# Fitting a nanobody to RimM

The surface this nanobody covers on RimM, a ribosome maturation factor from Bacteroidales, spans helices, strands and loops. It mixes aromatic and aliphatic side chains with several negatively charged glutamates.

Target sequence: MIREEEVFKIGQFAKPHGIKGELSLVTNSDVLEDAEDPYIVCEMDGILVPFFVEDFRYKTDTVVLVKLEDVNSEEDARMFVGKEVFYPLDAVDEEDLVGDMTWDSFIGYTVTDVQKGYLGEITDVDETTINVLLRVDHKGEELLIPAVEELITEADHEARSLTVSLPEGLIDL

Starting nanobody: QVQLQESGGGLVQAGGSLRLSCAASGSLVLFWLMTWYRQAPGKQREWVATMFYNGATKYASSVEGRFTLSRDNAKNTVYLQMNSLKPEDTAVYYCNLIKLGQRYWGQGTQVTVSS

Folding the sequences together gives this model.
Amino acid sequence: MIREEEVFKIGQFAKPHGIKGELSLVTNSDVLEDAEDPYIVCEMDGILVPFFVEDFRYKTDTVVLVKLEDVNSEEDARMFVGKEVFYPLDAVDEEDLVGDMTWDSFIGYTVTDVQKGYLGEITDVDETTINVLLRVDHKGEELLIPAVEELITEADHEARSLTVSLPEGLIDL
Amino acid sequence: QVQLQESGGGLVQAGGSLRLSCAASGSLVLFWLMTWYRQAPGKQREWVATMFYNGATKYASSVEGRFTLSRDNAKNTVYLQMNSLKPEDTAVYYCNLIKLGQRYWGQGTQVTVSS
């Protein structure tokens, strides 16, 4: 039986791809590139279940098309949509993880300010300028928060939440 | 730039204990991995133990059951508790931090275990 402490999150399945069971995996992790006979882990009915990777190919820098063994149709693939994807710790060489977990990895985290309270969910990370920005969905409106470590006072990766301490006047709520 | 400072090394008799500290000059809130390595004279640096962002830990087989990682978030410090030390544990111990795609090294602390 796989325990939570034996795995770590690498991404999330977004949607089926095609009709032969492929799934879009949103990930910044490279763990699959050099893996030999890899499996990923998803929670099914409250239990962590391994699924062997038959094949994969990159669609973009952050989207991997994954074919799991015994997932052979769009109907089969639909049960994975939205599921977090985990990878076994004992299958990883720590050197292979140096490039993992950048600011993009916080997409889907909620953000709470120490004084102003709940702000919203991070929907995107804008790296098109020198100043990296977290795009937060605040009650249907976009809130831009600088991606600066000094503003982050707490991270809870199991809850997928960040706590920030924003300077007064940085945002108007 | 994060700076790492190891401490807690020293001379100890076989069977004894030491606790190493790795103190960071900046926040560890966004750490991805915290790893201890060690290097004995004339040998390659070897992996000892890793703490993952979610609190999971992994140990080299040579130290499993004797060494324990822990952290104190308020002090931005990770600890390596080393029990039942053996002469083979003699090395310079380095802590290593990966955070936001960057790797940082400390300068090391000497551990010497006498028989």

Numbering is sequential along each chain and follows no antibody scheme. All structures and binding effects here are computed rather than measured, and could be mistaken. Each round is compared with the working design, the best one so far.

## Round 1: V29R

Would dropping V29R mean missing a better binder? Yes, it is predicted to bind better. In CDR1, Val29 rests against the target's Thr153, Glu154 and Ala155. Arginine gives up Ala155 but hydrogen-bonds to the target backbone at Ile152 and Thr153, while its own backbone bonds to His157. These polar links may explain the gain, and V29R joins the working design.

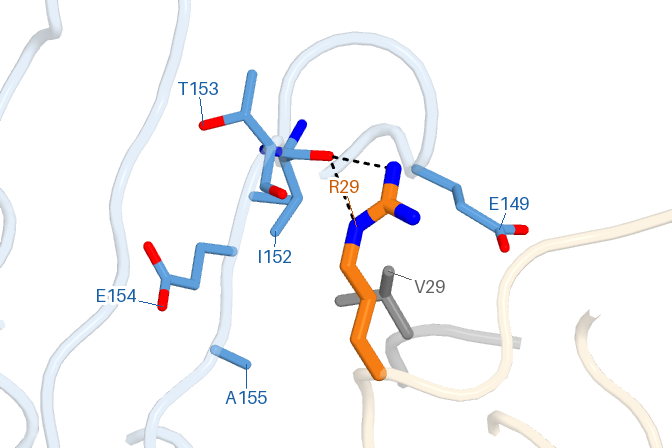
V29R beside target Ile152, Thr153 and Glu154, with the old side chain gray, the new one orange and target residues blue. In every panel, a dashed line is a polar contact in that particular model; the text counts only contacts that most of the models share.

## Round 2: R29F, F31G, A56G

How do R29F, F31G and A56G affect binding? The prediction is far worse. CDR1's Phe31 lies against the target's Met101, Ser105, Phe106, Tyr109 and His157, whereas glycine only grazes His157. Binder Phe29 also lacks arginine's side-chain hydrogen bonds, so either loss could matter. Contacts at CDR2 position 56 stay faint.

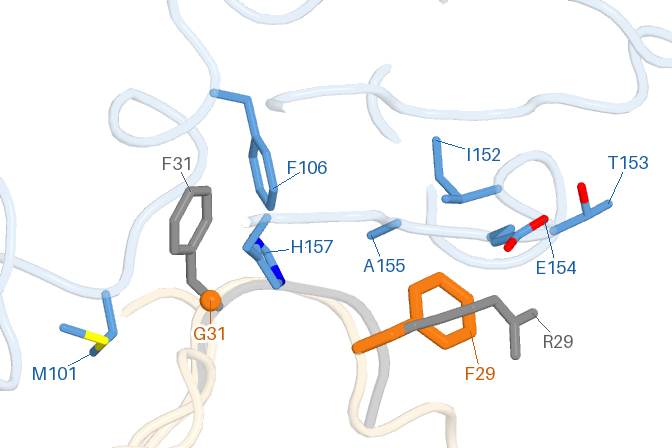
R29F and F31G near target Met101, Phe106, Thr153 and His157.

## Round 3: L30Y, T57K, R103H

True or false: L30Y, T57K and R103H strengthen binding? False; predicted binding is far weaker, and the variant cannot be placed reliably. CDR1's Leu30 nestles against the target's Trp103, Phe106, Glu149 and Ile152, while binder Thr57 and Arg103 make little or no contact. Tyrosine may crowd the leucine's site, but it is not tested alone.

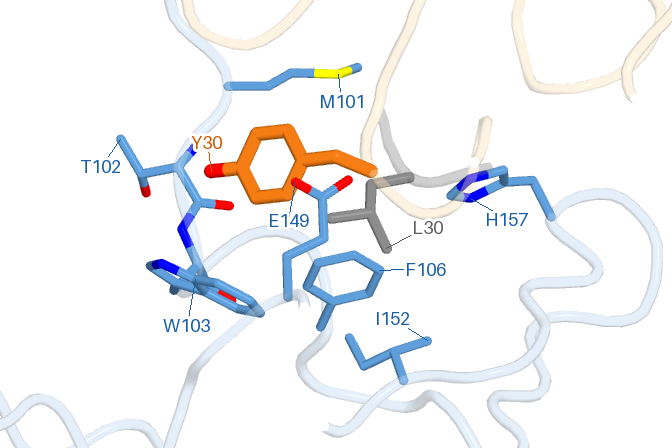
L30Y among target Trp103, Phe106, Glu149 and Ile152.

## Round 4: A56G

Would skipping A56G cost us a better binder? No, predicted binding is about the same. Alanine and glycine at this CDR2 position both just brush the target's Glu5 and Leu89, so the methyl group seems dispensable. The working design stays unchanged.

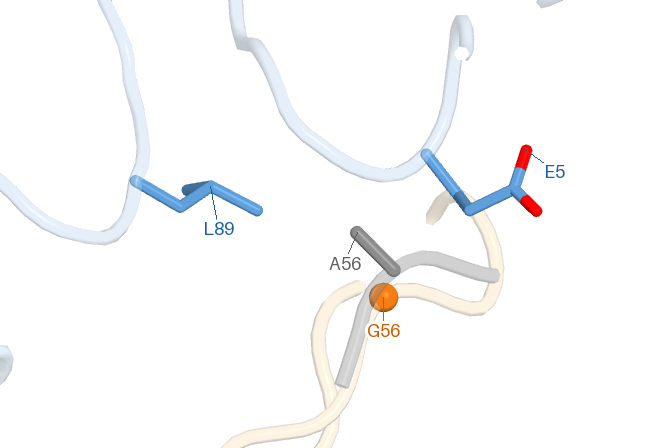
A56G beside target Glu5 and Leu89.

## Round 5: R29F, F31P, A56G

What do R29F, F31P and A56G do to binding? They weaken it in the prediction. Binder position 29 again loses its side-chain hydrogen bonds. Pro31 keeps the target's Ser105, Phe106 and His157 but loses Met101 and Tyr109. Only position 31 differs from round 2, so proline's extra contact plausibly softens the decline.

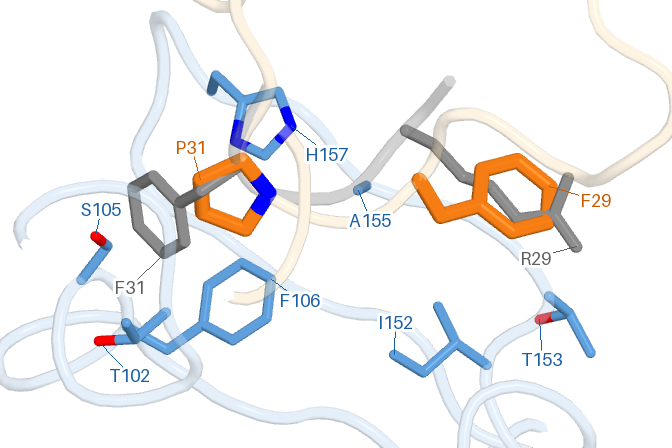
R29F and F31P near target Ser105, Phe106, Thr153 and His157.

## Round 6: G55S

Is it true that G55S strengthens binding? No, modelled binding is essentially unchanged. Neither residue at this CDR2 position touches the target steadily, and the working design stands.

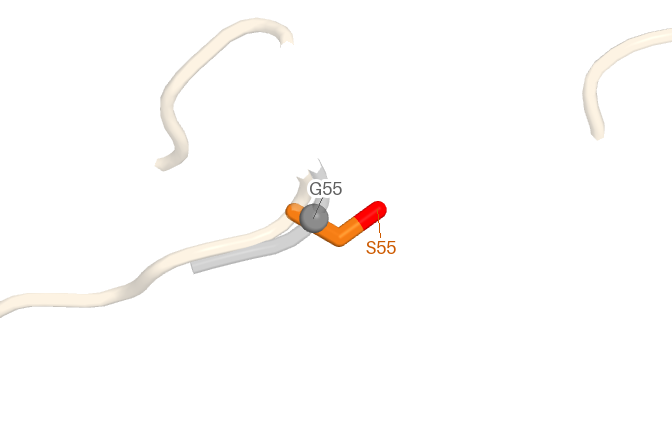
G55S, with no target residue near enough to draw.

## Round 7: Y53R

Would leaving out Y53R forfeit an improvement? No, predicted binding falls sharply. CDR2's Tyr53 leans on the target's Met101 and His157. A flexible, charged arginine may substitute poorly for that ring, though the variant's placement is too uncertain to tell.

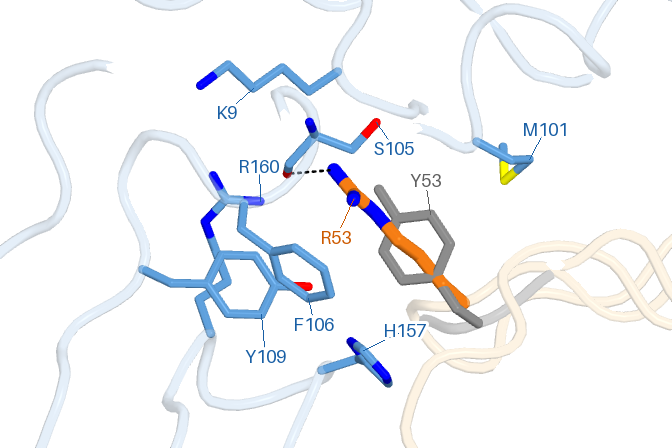
Y53R near target Lys9, Met101 and His157.

## Round 8: T50A, G55S, A56G

How is binding affected by T50A, G55S and A56G? Positively, in the prediction, and all three CDR2 replacements enter the working design. Ala50 settles against the target's Glu94, which threonine hardly reached, and the binder's Phe52 gains contact with target Phe8, Glu94 and Met101. Contacts at binder positions 55 and 56 are unchanged.

A smaller residue at 50 may let the loop sit closer. G55S and A56G are each neutral alone, but T50A is not isolated, so the gain belongs to the combination.

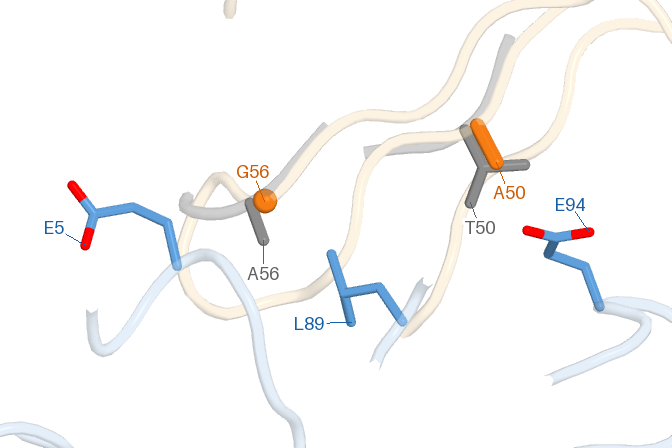
A56G and T50A beside target Glu5, Leu89 and Glu94.

## Round 9: L33W, T57W, I98Y

True or false: L33W, T57W and I98Y improve binding? False; the prediction is far worse and yields no dependable arrangement. CDR1's Leu33 and CDR3's Ile98 both meet the target's Leu97 and Met101, while binder Thr57 skims target Leu89. Large rings may overfill the space that the aliphatic pair occupies.

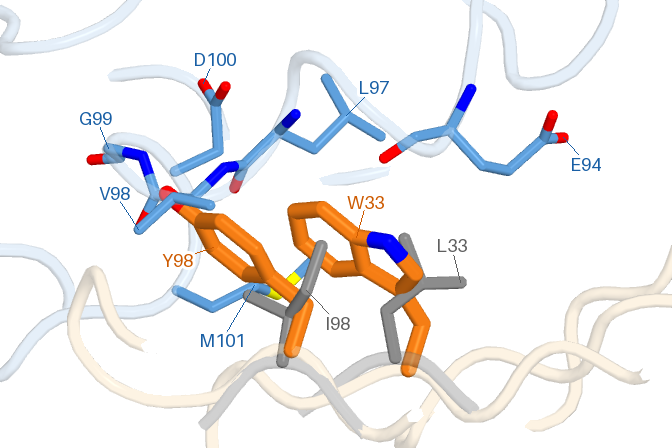
L33W and I98Y laid onto the earlier design's pose, near target Glu94, Leu97, Val98 and Met101.

## Round 10: L33E

Would we miss a better binder by dropping L33E? No, predicted binding declines. Leu33 touches the target's Glu94, Leu97 and Met101. With glutamate the nanobody shifts, leaving the new side chain against target Val98 and near the similarly charged Asp30. A greasy, partly acidic site probably disfavors a negative charge.

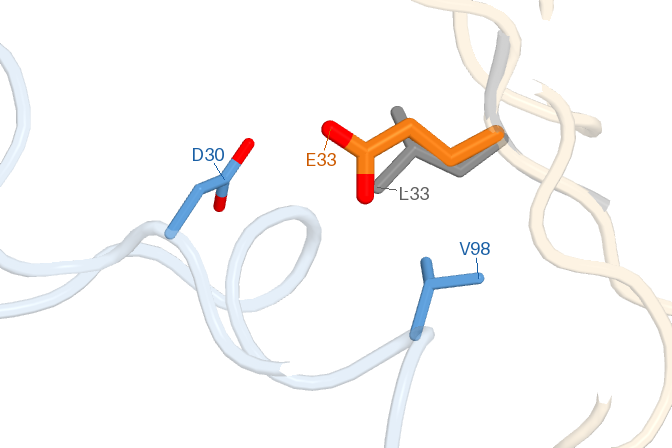
L33E near target Asp30 and Val98, with the old binder laid onto the new pose.

## Round 11: L30I, F31P, Y53F

How does binding respond to L30I, F31P and Y53F? It is predicted to be far weaker. Ile30 loses the target's Ile152 and the bond to His157, and Pro31 loses target Tyr109. Phe53, lacking tyrosine's hydroxyl, loses a hydrogen bond to the target's Lys9 backbone, along with contact to Phe8. Any of these could contribute.

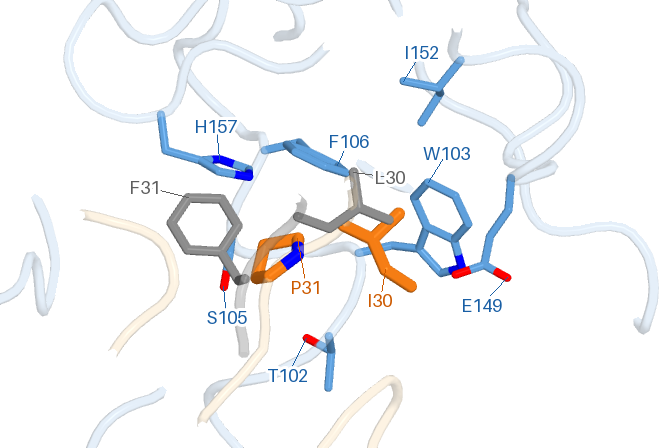
F31P and L30I among target Trp103, Phe106, Ile152 and His157.

## Round 12: W32M, Y53W, N54W

Do W32M, Y53W and N54W strengthen binding? No, computed binding drops steeply. CDR1's Met32 meets target Met101 and Phe106, where tryptophan made scant contact, and Trp54 reaches target Phe8 and Leu89. However, the hydrogen bonds from Tyr53 and Asn54 to the target backbone at Lys9, Glu4 and Val7 disappear. Added nonpolar contact apparently fails to compensate.

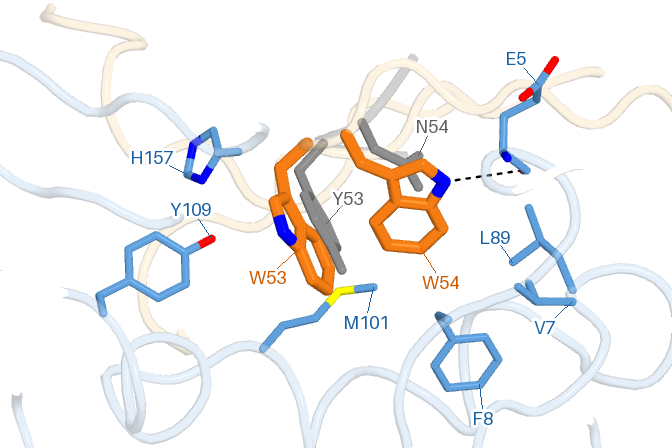
Y53W and N54W near target Val7, Phe8, Leu89 and Met101.

## Round 13: G26W

Would passing over G26W sacrifice a better binder? No, binding is expected to decline. CDR1's Gly26 scarcely reaches the target's Glu149, while tryptophan lies against it. That added contact does not explain the loss; perhaps the loop needs glycine's flexibility.

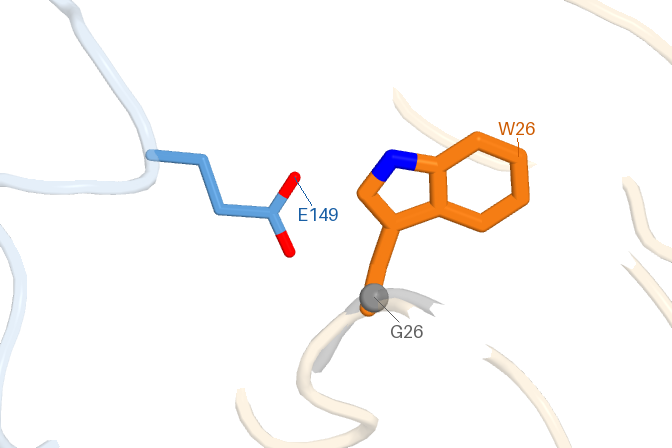
G26W beside target Glu149.

## Round 14: L33Y, Y53F, G56M

What happens to binding with L33Y, Y53F and G56M? It is predicted to be much weaker. Tyr33 loses the target's Met101, and Phe53 again loses target Phe8 and the Lys9 bond. Met56 rests on target Leu89 and Asp90, and new hydrogen bonds form elsewhere, seemingly without making up the difference.

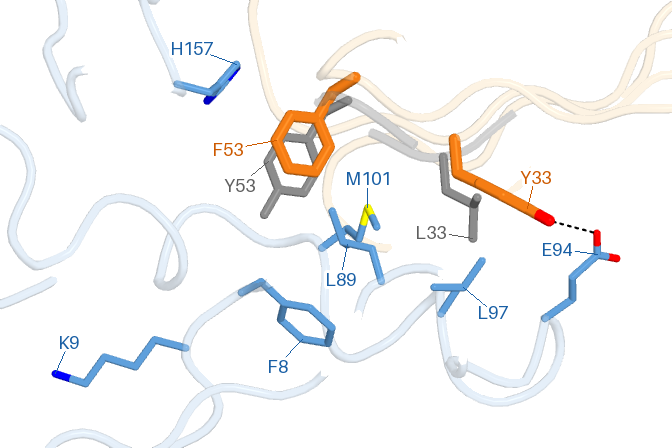
Y53F and L33Y near target Phe8, Lys9, Glu94 and Met101.

## Round 15: F31Y

True or false: F31Y strengthens binding? False; modelled binding gets far weaker. Tyrosine keeps all of phenylalanine's partners and adds hydrogen bonds to the target's Tyr109 and Ser105 backbone, so local contacts do not explain the result. Elsewhere, contacts with target Phe8, Leu89 and Leu97 are lost, suggesting that accommodating the hydroxyl disturbs the wider fit.

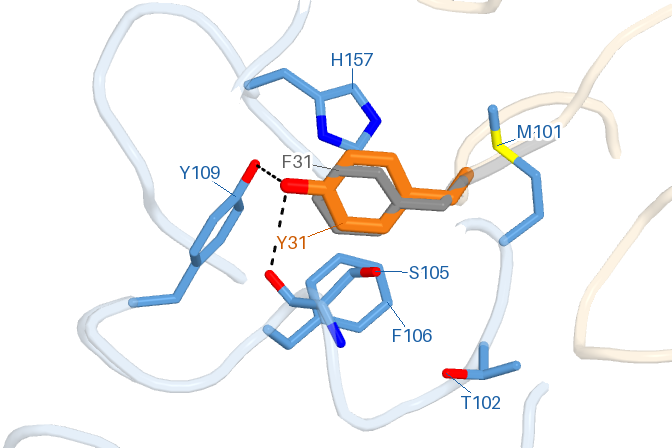
F31Y among target Met101, Ser105, Phe106, Tyr109 and His157.

## Round 16: F31V

Would discarding F31V mean losing an improvement? No, the prediction is far worse, with no trustworthy placement. Valine is hydrophobic too, but probably too short to span the target from Met101 to Tyr109 and His157 as Phe31 does.

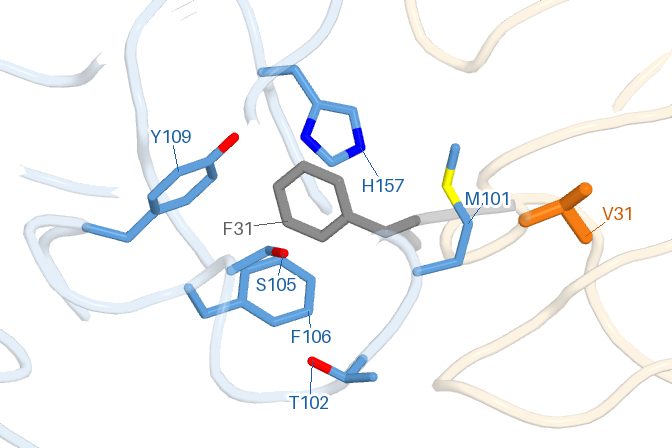
F31V laid onto the earlier design's pose, near target Met101, Phe106, Tyr109 and His157.

## Round 17: K99D

How is binding affected by K99D? Very negatively, in the prediction. CDR3's Lys99 forms a salt bridge with the target's Glu149. Aspartate puts a negative charge beside that glutamate, likely turning attraction into repulsion.

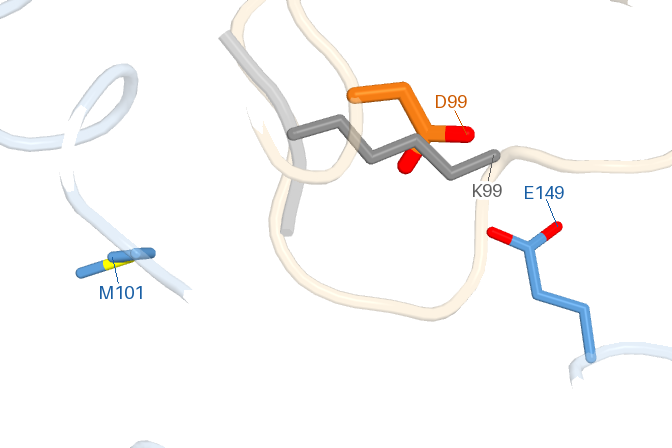
K99D near target Met101 and Glu149.

## Round 18: F52M, I98T, L100Y

Is it true that F52M, I98T and L100Y improve binding? No, predicted binding is far weaker. Met52 keeps the target's Phe8 and Leu89 but loses Glu94, Leu97 and Met101. Smaller, polar Thr98 holds only target Val98, while CDR3's Tyr100 retains leucine's contacts and adds target Thr102. Thinner coverage of the target's Leu97 and Met101 is a plausible cause.

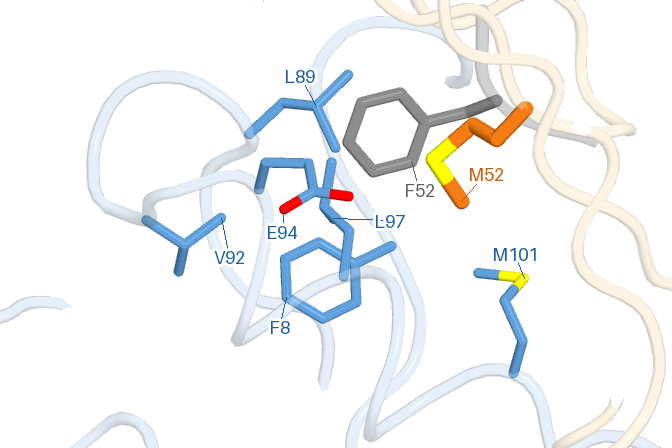
F52M among target Phe8, Leu89, Glu94, Leu97 and Met101.

## What RimM asks of a binder

The best design is that of round 8, carrying V29R, T50A, G55S and A56G. It is predicted to bind far better than the start, with moderate confidence in its modelled interface.

Final nanobody: QVQLQESGGGLVQAGGSLRLSCAASGSLRLFWLMTWYRQAPGKQREWVAAMFYNSGTKYASSVEGRFTLSRDNAKNTVYLQMNSLKPEDTAVYYCNLIKLGQRYWGQGTQVTVSS

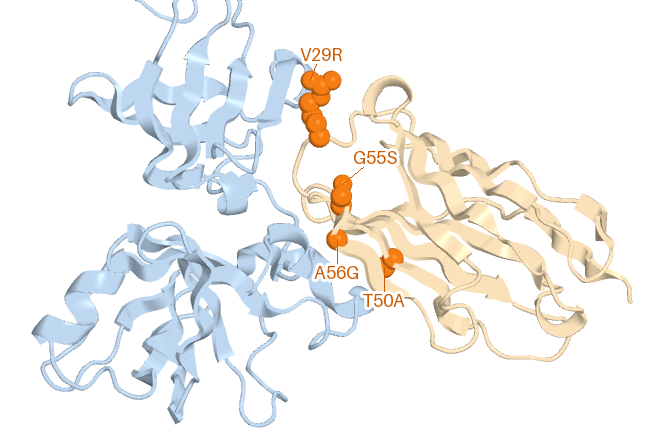
The final complex, with the target pale blue, the binder pale orange and side chains that differ from the start as orange spheres.

The predictions favor a closely fitted nonpolar core. The binder's Leu30 and Phe31 cover the target around Trp103, Phe106 and Tyr109, while its Leu33, Phe52 and Ile98 gather on target Leu97 and Met101. Single replacements support phenylalanine at 31 and leucine at 33; the evidence for 30, 52 and 98 comes only from combinations.

Around that core, they favor binder Arg29, Tyr53 and, less certainly, Asn54 for hydrogen bonds to the target backbone, and a positive Lys99 facing target Glu149. Small residues at binder positions 50, 55 and 56 do well together.

They disfavor acids at binder positions 33 and 99, tryptophan at 26, arginine at 53, and either shrinking Phe31 or giving it a hydroxyl. Extra bulk or hydrogen bonds can accompany weaker predicted binding, so weigh each new contact against those it displaces.